The target is the ribonuclease P protein component from Phoenicibacter congonensis.

Target sequence: MFKTIKKSDEISELFKVGKLVSFRHFSIFYVDSEESKIAFIAGKKLGNSVKRNYLKRKLRRVYIENQAWFAGKKAIIVAKYKLLAADDQDVDRDFKRVTRRSFEESGKKDSNPGN

Starting minibinder sequence: MSLRERLERRREIRRMARQFRFLVRAFVSEEEAEEFDELLDRVLSGDPDTFEEDMEALQREVERLLDEDDEALHAFRAFLEIIGRARREERALQ

Computed backbone of the complex, before any changes:
Amino acid sequence: MFKTIKKSDEISELFKVGKLVSFRHFSIFYVDSEESKIAFIAGKKLGNSVKRNYLKRKLRRVYIENQAWFAGKKAIIVAKYKLLAADDQDVDRDFKRVTRRSFEESGKKDSNPGN
Amino acid sequence: MSLRERLERRREIRRMARQFRFLVRAFVSEEEAEEFDELLDRVLSGDPDTFEEDMEALQREVERLLDEDDEALHAFRAFLEIIGRARREERALQ
């Protein structure tokens, strides 16, 4: 299970000092933190509530499947339009491509290797 | 406030504005994002006498495009409050 970002102070911190990483199907804002927290955002222009809930489920899968990268971060994942038609293989390939370079450049801070 | 502190404040505001522009493009068309860019530009660099009116217009556009139950609306409201507070603080130092 994961903890959710809900407080405006936490969101405020992300926009002031956070990092932004752009992927093909979503964007991630994050800060380093001892406590891992996540929020999933799908904007109204991406579709009706059914489509937006579908997109949030796809984002939750990405988070669960990549918890090693998200460990030690308070993050917001924001869906892009391309996520609606994307298959999981394409999403995962792009995630690995982007985070491999970001991981190397961001340094060697302990990403918690395990749960 | 020193000149250095004022320049750092302006740099911080520009950084937050860049993040706002990027976020908006994840939610709306490029055409709609350009409308938000114009409103935000007025808020950041416009006449101090129109600042509150411009902030209200920007907030109305955000609420028009996002519903109240969406985490996105919460995030954008918080972001707008941060920008508005930072701009008022900058003005108060003049």

The structures and binding effects described here may be plausible, but all are computed rather than measured.

## Variant 1: Glu71→Asp

Glu71, in binder helix 4, hydrogen-bonds to the backbone of target Phe40 and rests against Ile41. Shortening it to aspartate leaves predicted binding essentially unchanged. Asp71 gives up the hydrogen bond and only grazes target Ile41 and Lys56, suggesting that the original contacts add little. The starting design remains the reference, the best design so far and the basis for the next variant.

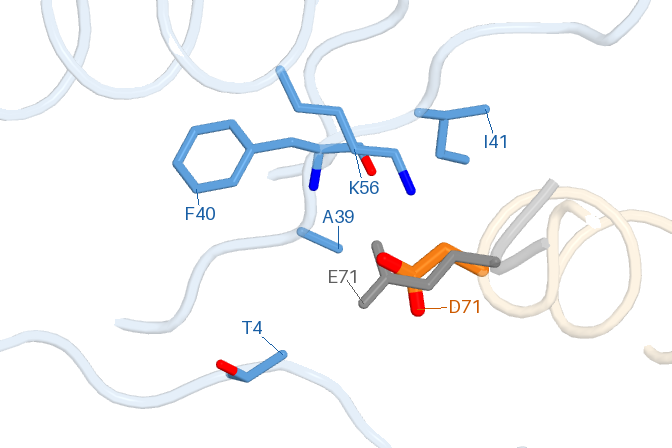
Glu71→Asp, with the old side chain in gray, the new one in orange, and target residues including Phe40, Ile41 and Lys56 in blue. The close-ups each come from a single predicted structure, whose polar contacts are dashed; the text goes by what most predictions agree on, which may be fewer bonds.

## Variant 2: Phe27→Leu

In binder helix 1, leucine replaces Phe27, whose ring lies against target Ile41, Gly43 and Val78. The replacement is predicted to boost binding, and this variant becomes the reference.

Leu27 makes only light contact with target Gly43, Lys45 and Val78. Elsewhere, binder Phe20 and Phe22 gain packing against target Phe15 and Phe29, respectively, and binder Glu63 gains a backbone hydrogen bond with target Lys44, while helix 4 loses some contacts. A smaller hydrophobic side chain may let the rest of helix 1 settle more closely.

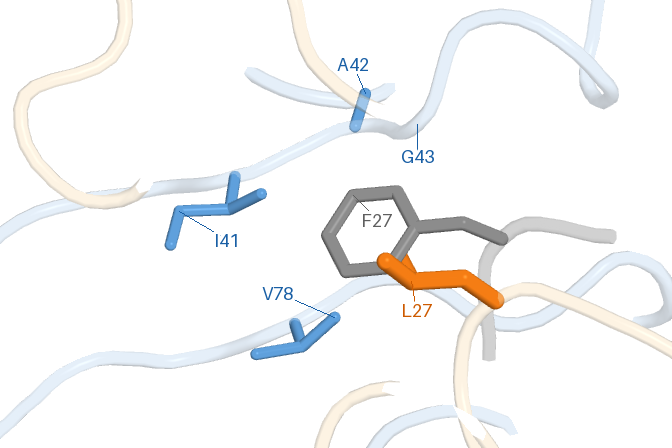
Phe27→Leu beside target Ile41, Gly43 and Val78.

## Variant 3: Glu71→Asp with Leu27

Aspartate again replaces binder Glu71, which now lies against target Lys6 and Ile11. This variant is less likely to bind than the reference, by the model. Asp71 merely brushes target residues including Ile5, Ile11 and Ile41, and the contacts just gained by binder Phe22 and Glu63 disappear. Side-chain reach may matter more in this arrangement, so a replacement tolerated in one background can be costly in another.

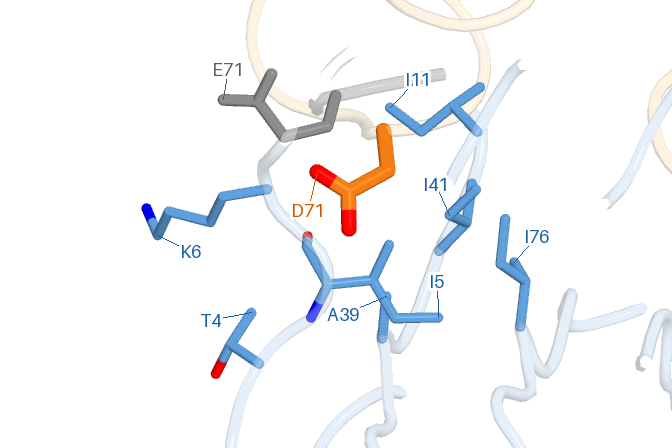
Glu71→Asp among target Ile5, Lys6, Ile11 and Ile41.

## Variant 4: Asp67→Asn

Binder Asp67, in the loop between helices 3 and 4, forms a salt bridge with target Arg52. Asparagine, similar in shape but neutral, is predicted to diminish binding. Asn67 finds no lasting partner, the binder shifts, and its Glu63 loses the hydrogen bond with target Lys44. The negative charge probably helps anchor this loop.

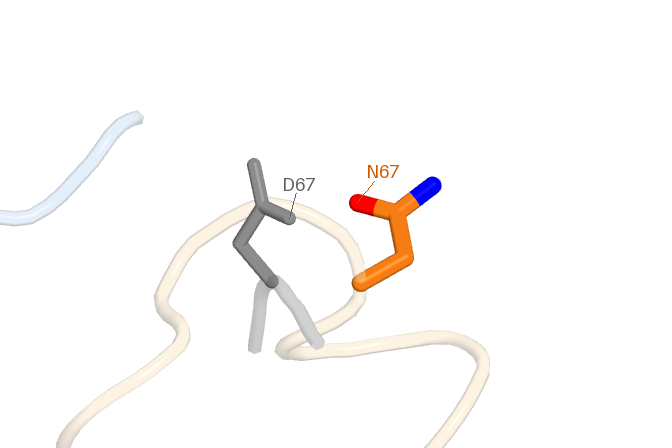
Asp67→Asn, with the old binder superimposed on the new pose and no target residue near enough to draw.

## Variant 5: Asp67→Phe

The same binder aspartate, paired with target Arg52, is exchanged for phenylalanine. By the model, the result is less likely to bind. Phe67 leans on target Lys44, but the salt bridge is gone and binder Leu65 loses its hold on target Lys44 and Lys45. Together with the asparagine result, this suggests that neither similar shape nor added packing makes up for the charge.

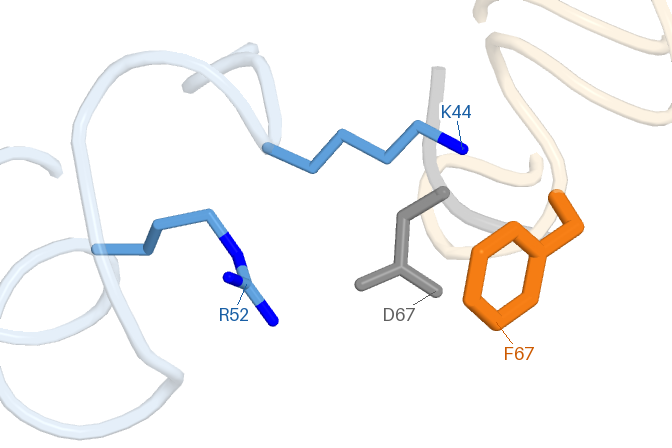
Asp67→Phe with target Lys44 and Arg52.

## Variant 6: Leu65→Lys

Leu65, in binder helix 3, shares a backbone-to-backbone hydrogen bond with target Lys44 and sits against Lys45. A lysine here is predicted to diminish binding. Lys65 keeps only a glancing contact with target Lys44, the binder moves, and its Glu32 loses a salt bridge to target Lys45. Lost leucine packing is a likely cause, perhaps compounded by repulsion between the lysines.

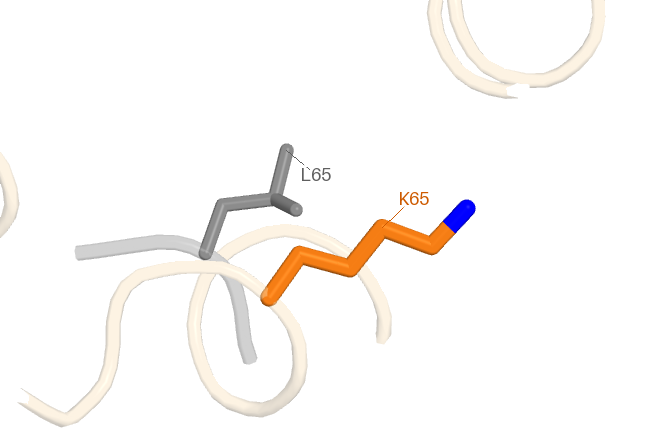
Leu65→Lys, with the old binder overlaid on the new pose and no target residue within drawing range.

## Variant 7: Leu23→Ile

Isoleucine takes the place of Leu23 in binder helix 1, where it nestles among target Phe15, Phe29 and Val78. The model makes this variant less likely to bind and cannot place it reliably, so its contacts are uncertain. Isoleucine is just as hydrophobic but branches nearer the backbone, which may suit both the helix and this patch less well.

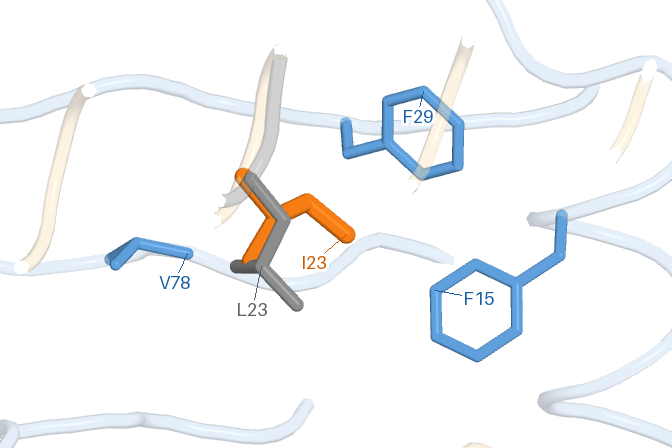
Leu23→Ile with target Phe15, Phe29 and Val78.

## Variant 8: Leu65→Gln

Binder Leu65, which engages the backbone of target Lys44 and touches Lys45, now becomes glutamine. The prediction is diminished binding. Gln65 only skims target Lys44, losing both the packing and the hydrogen bond. Since a neutral residue also fares worse, repulsion alone seems an incomplete explanation for the lysine result. Leucine's side chain may hold the two backbones in position to bond.

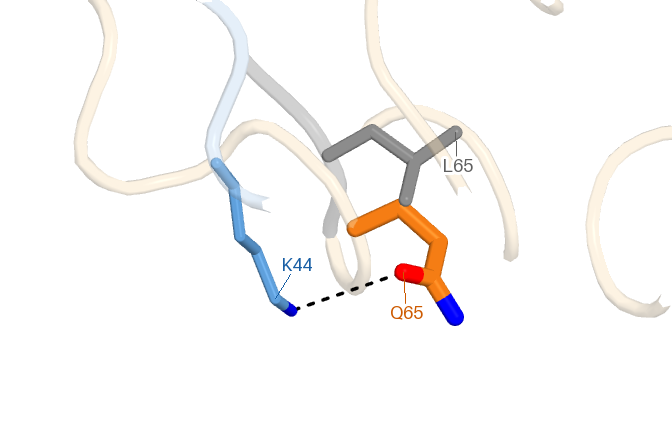
Leu65→Gln near target Lys44, with the old binder superimposed on the new pose.

## Variant 9: Leu27→Glu

Glutamate replaces binder Leu27, which lightly contacts target Gly43, Lys45 and Val78. This is predicted to diminish binding sharply, and no dependable arrangement of the complex emerges. Although target Lys45 offers an opposite charge, the cost of stripping water from a carboxylate beside target Val78 probably outweighs any attraction.

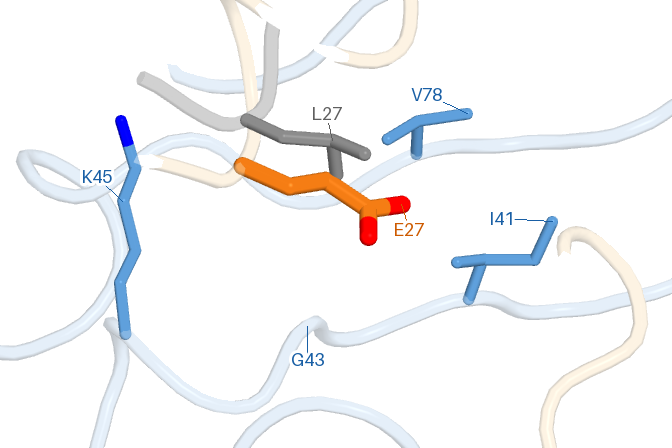
Leu27→Glu with target Ile41, Gly43, Lys45 and Val78.

## Variant 10: Ala75→Gln

Ala75, in binder helix 4, sets its methyl group against target Ile11. With glutamine there, the design is far less likely to bind, by the model. Its placement is too uncertain to assign new contacts. A plausible reading is that a longer, polar side chain does not fit where the helix approaches this hydrophobic surface.

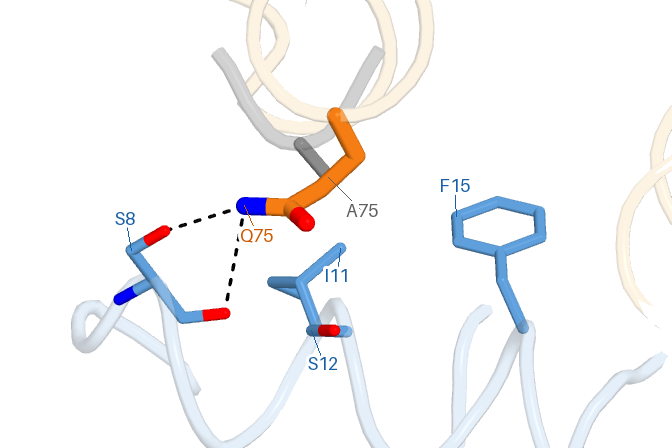
Ala75→Gln with target Ser8, Ile11, Ser12 and Phe15.

## Variant 11: Leu27→Arg

Arginine replaces binder Leu27 at its loose contact with target Gly43, Lys45 and Val78. Predicted binding diminishes greatly, and the model settles on no trustworthy pose. Both charges thus fare badly where phenylalanine is accommodated and leucine preferred. The position appears to need a nonpolar residue, however slight leucine's own contacts look.

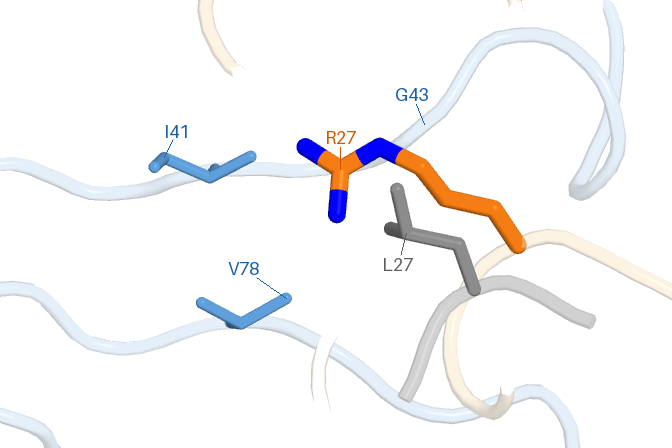
Leu27→Arg with target Ile41, Gly43 and Val78.

## Variant 12: Phe20→Tyr

Phe20, in binder helix 1, meets target Phe15, and tyrosine adds a hydroxyl to its ring. The replacement is predicted to boost binding strongly, and it joins Leu27 in the reference.

Tyr20 keeps the contact with target Phe15, while binder Glu71 gains packing against target Lys7 and Ser8. No hydrogen bond from the hydroxyl to the target appears. A subtle adjustment of helix 4 is possible, but the contacts do not explain so large a gain.

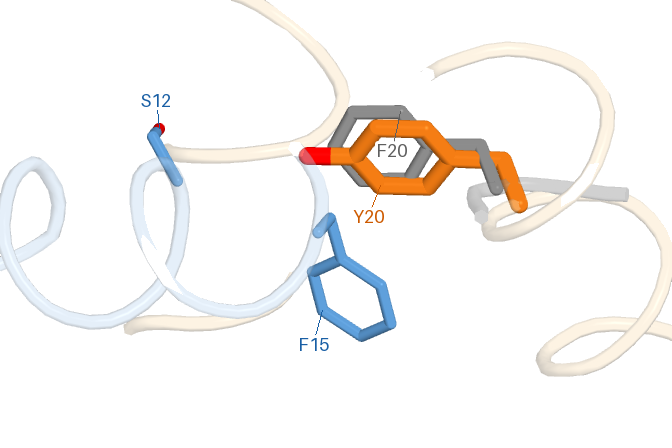
Phe20→Tyr beside target Ser12 and Phe15.

## Variant 13: Glu71→Leu

Binder Glu71 now runs along target Lys6, Lys7 and Ser8, hydrogen-bonding to the serine's backbone. With leucine instead, the design is about as likely to bind, by the model. Leu71 loses the hydrogen bond but keeps those neighbors and adds target Ile5 and Ile11. Hydrophobic packing may offset the lost polar interaction. The reference retains glutamate.

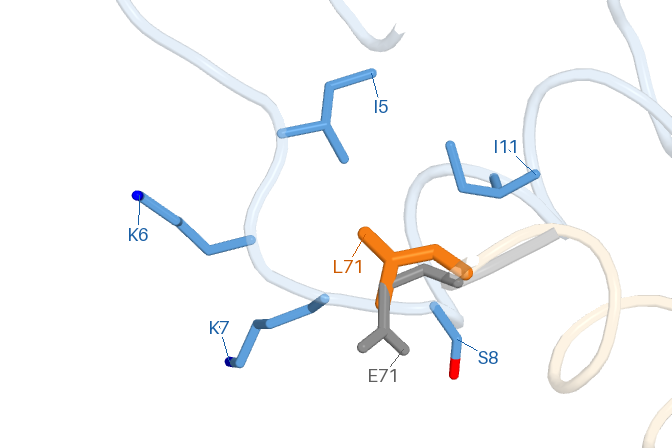
Glu71→Leu along target Ile5, Lys6, Lys7, Ser8 and Ile11.

## Variant 14: Ala26→Glu

In binder helix 1, glutamate replaces Ala26, which touches target Val78. The variant is far less likely to bind, by the model, even though Glu26 forms a hydrogen bond with target Ser27 and a salt bridge with Lys80. These bonds may not repay the cost of fitting a larger, charged group into a close nonpolar contact.

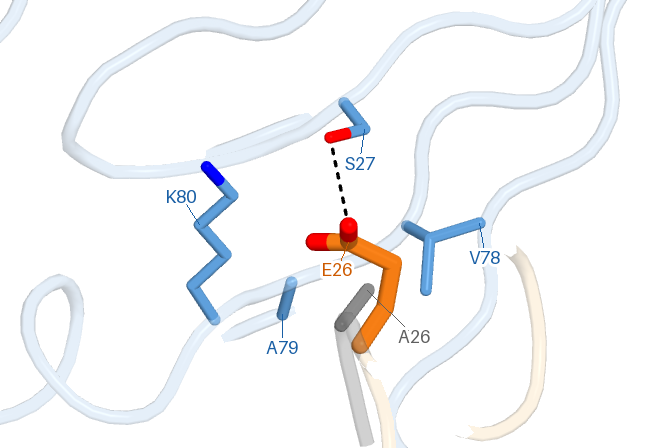
Ala26→Glu with target Ser27, Val78 and Lys80.

## Variant 15: Gln19→Ala

Gln19, in binder helix 1, contacts target Phe15 and hydrogen-bonds to the backbone of Gly18. Trimming it to alanine is predicted to boost binding, so the reference now carries Ala19, Tyr20 and Leu27.

Ala19 still touches target Phe15 but loses the hydrogen bond. Binder Met16 gains packing against target Ser12 and Phe15, and binder Arg15 against target Lys16, while binder Leu23, Ala72 and Ala75 give up some contact. Removing bulk probably lets this stretch of helix 1 fit more snugly.

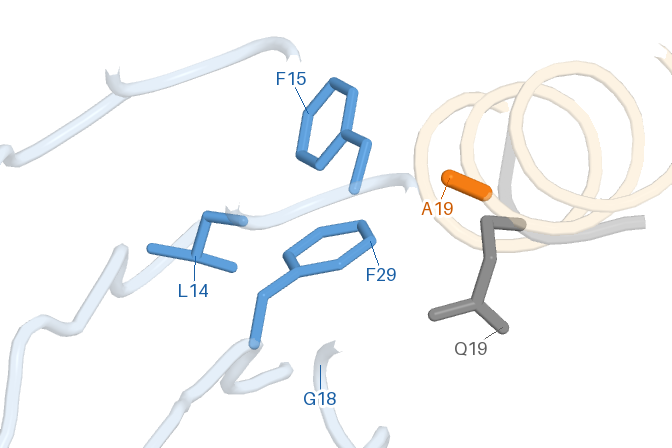
Gln19→Ala near target Phe15, Gly18 and Phe29.

## Variant 16: Phe22→Tyr

Phe22, in binder helix 1, spreads across the target's strands at Leu20, Val21, Ser22, Ser27 and Phe29. Adding a hydroxyl is predicted to diminish binding markedly. Tyr22 retains only target Leu20 and Phe29, and other helix 1 contacts vanish, including the salt bridge from binder Glu12 to target Lys16. Unlike position 20, this site seems to lack room for a polar tip on the ring.

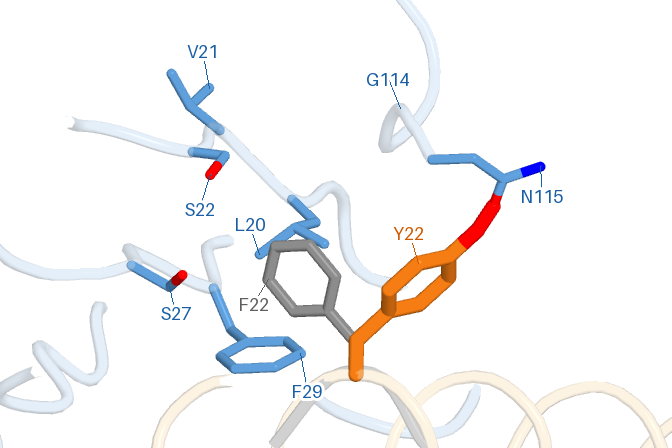
Phe22→Tyr with target Leu20, Val21, Ser22, Ser27 and Phe29.

## Variant 17: Ala26→Asp

Aspartate replaces binder Ala26, which in this reference touches target Val78 and Lys80. By the model, binding becomes much less likely. Asp26 keeps both neighbors and hydrogen-bonds to target Ser27, but binder Glu12, Met16 and Arg18 lose contacts farther along the helix. Both acidic replacements point to a need for something small and nonpolar, although they do not separate size from charge.

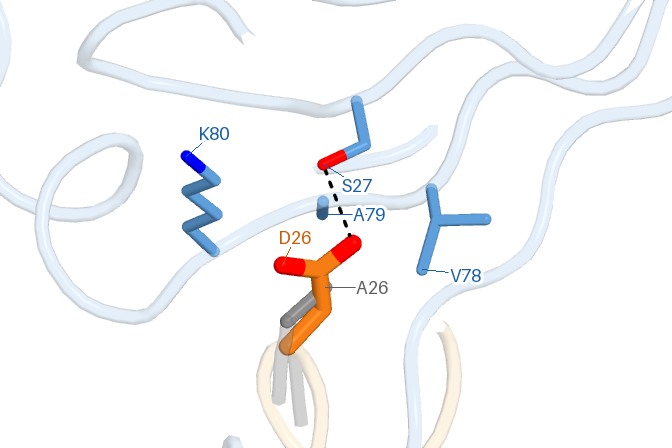
Ala26→Asp with target Ser27, Val78 and Lys80.

## Variant 18: Ala72→Leu

Ala72, in binder helix 4, just reaches target Ile11, Phe15 and Ile41. Enlarging it to leucine makes little difference to predicted binding, and the reference keeps alanine. Leu72 sits more firmly against those residues, but binder Glu12, Met16 and Phe22 lose contacts. Gains on helix 4 may be cancelled by losses on helix 1.

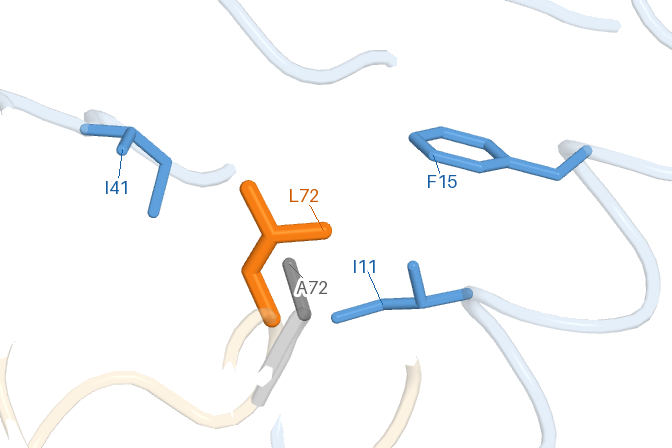
Ala72→Leu among target Ile11, Phe15 and Ile41.

## The resulting design

The best design overall combines Gln19→Ala, Phe20→Tyr and Phe27→Leu. By the model, it is far more likely to bind than the starting design, and its interface is predicted with confidence.

Final sequence: MSLRERLERRREIRRMARAYRFLVRALVSEEEAEEFDELLDRVLSGDPDTFEEDMEALQREVERLLDEDDEALHAFRAFLEIIGRARREERALQ

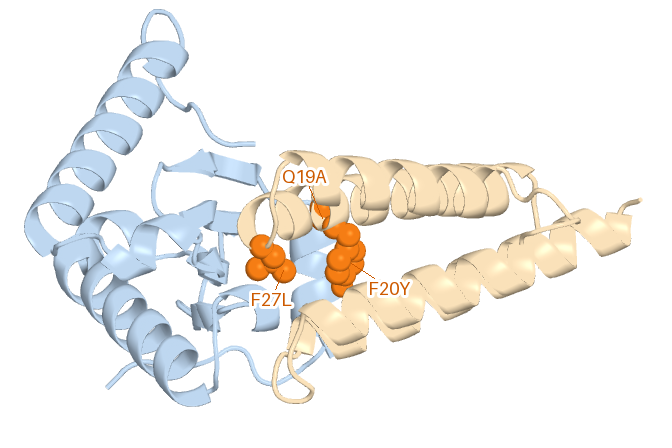
The final complex, with the target in pale blue, the binder in pale orange, and the replaced side chains Ala19, Tyr20 and Leu27 as orange spheres.

## What this target wants

The predictions favor a closely fitted, largely nonpolar face on binder helix 1, covering target Phe15, Leu20, Phe29 and Val78. On the binder, that means alanine at 19 and 26, tyrosine at 20, phenylalanine at 22, and leucine at 23 and 27. They also favor a second anchor, with binder Leu65 against target Lys44 and Lys45 and binder Asp67 paired with target Arg52. On helix 4, position 75 appears best kept small, while 71 accepts glutamate or leucine and 72 accepts alanine or leucine.

The model disfavors either charge at binder position 27, acids at 26, tyrosine at 22, isoleucine at 23, polar side chains at 65, loss of charge at 67, glutamine at 75 and, once Leu27 is present, aspartate at 71. A new hydrogen bond or salt bridge does not by itself signal better predicted binding, and the fit of helix 1 as a whole seems to matter more.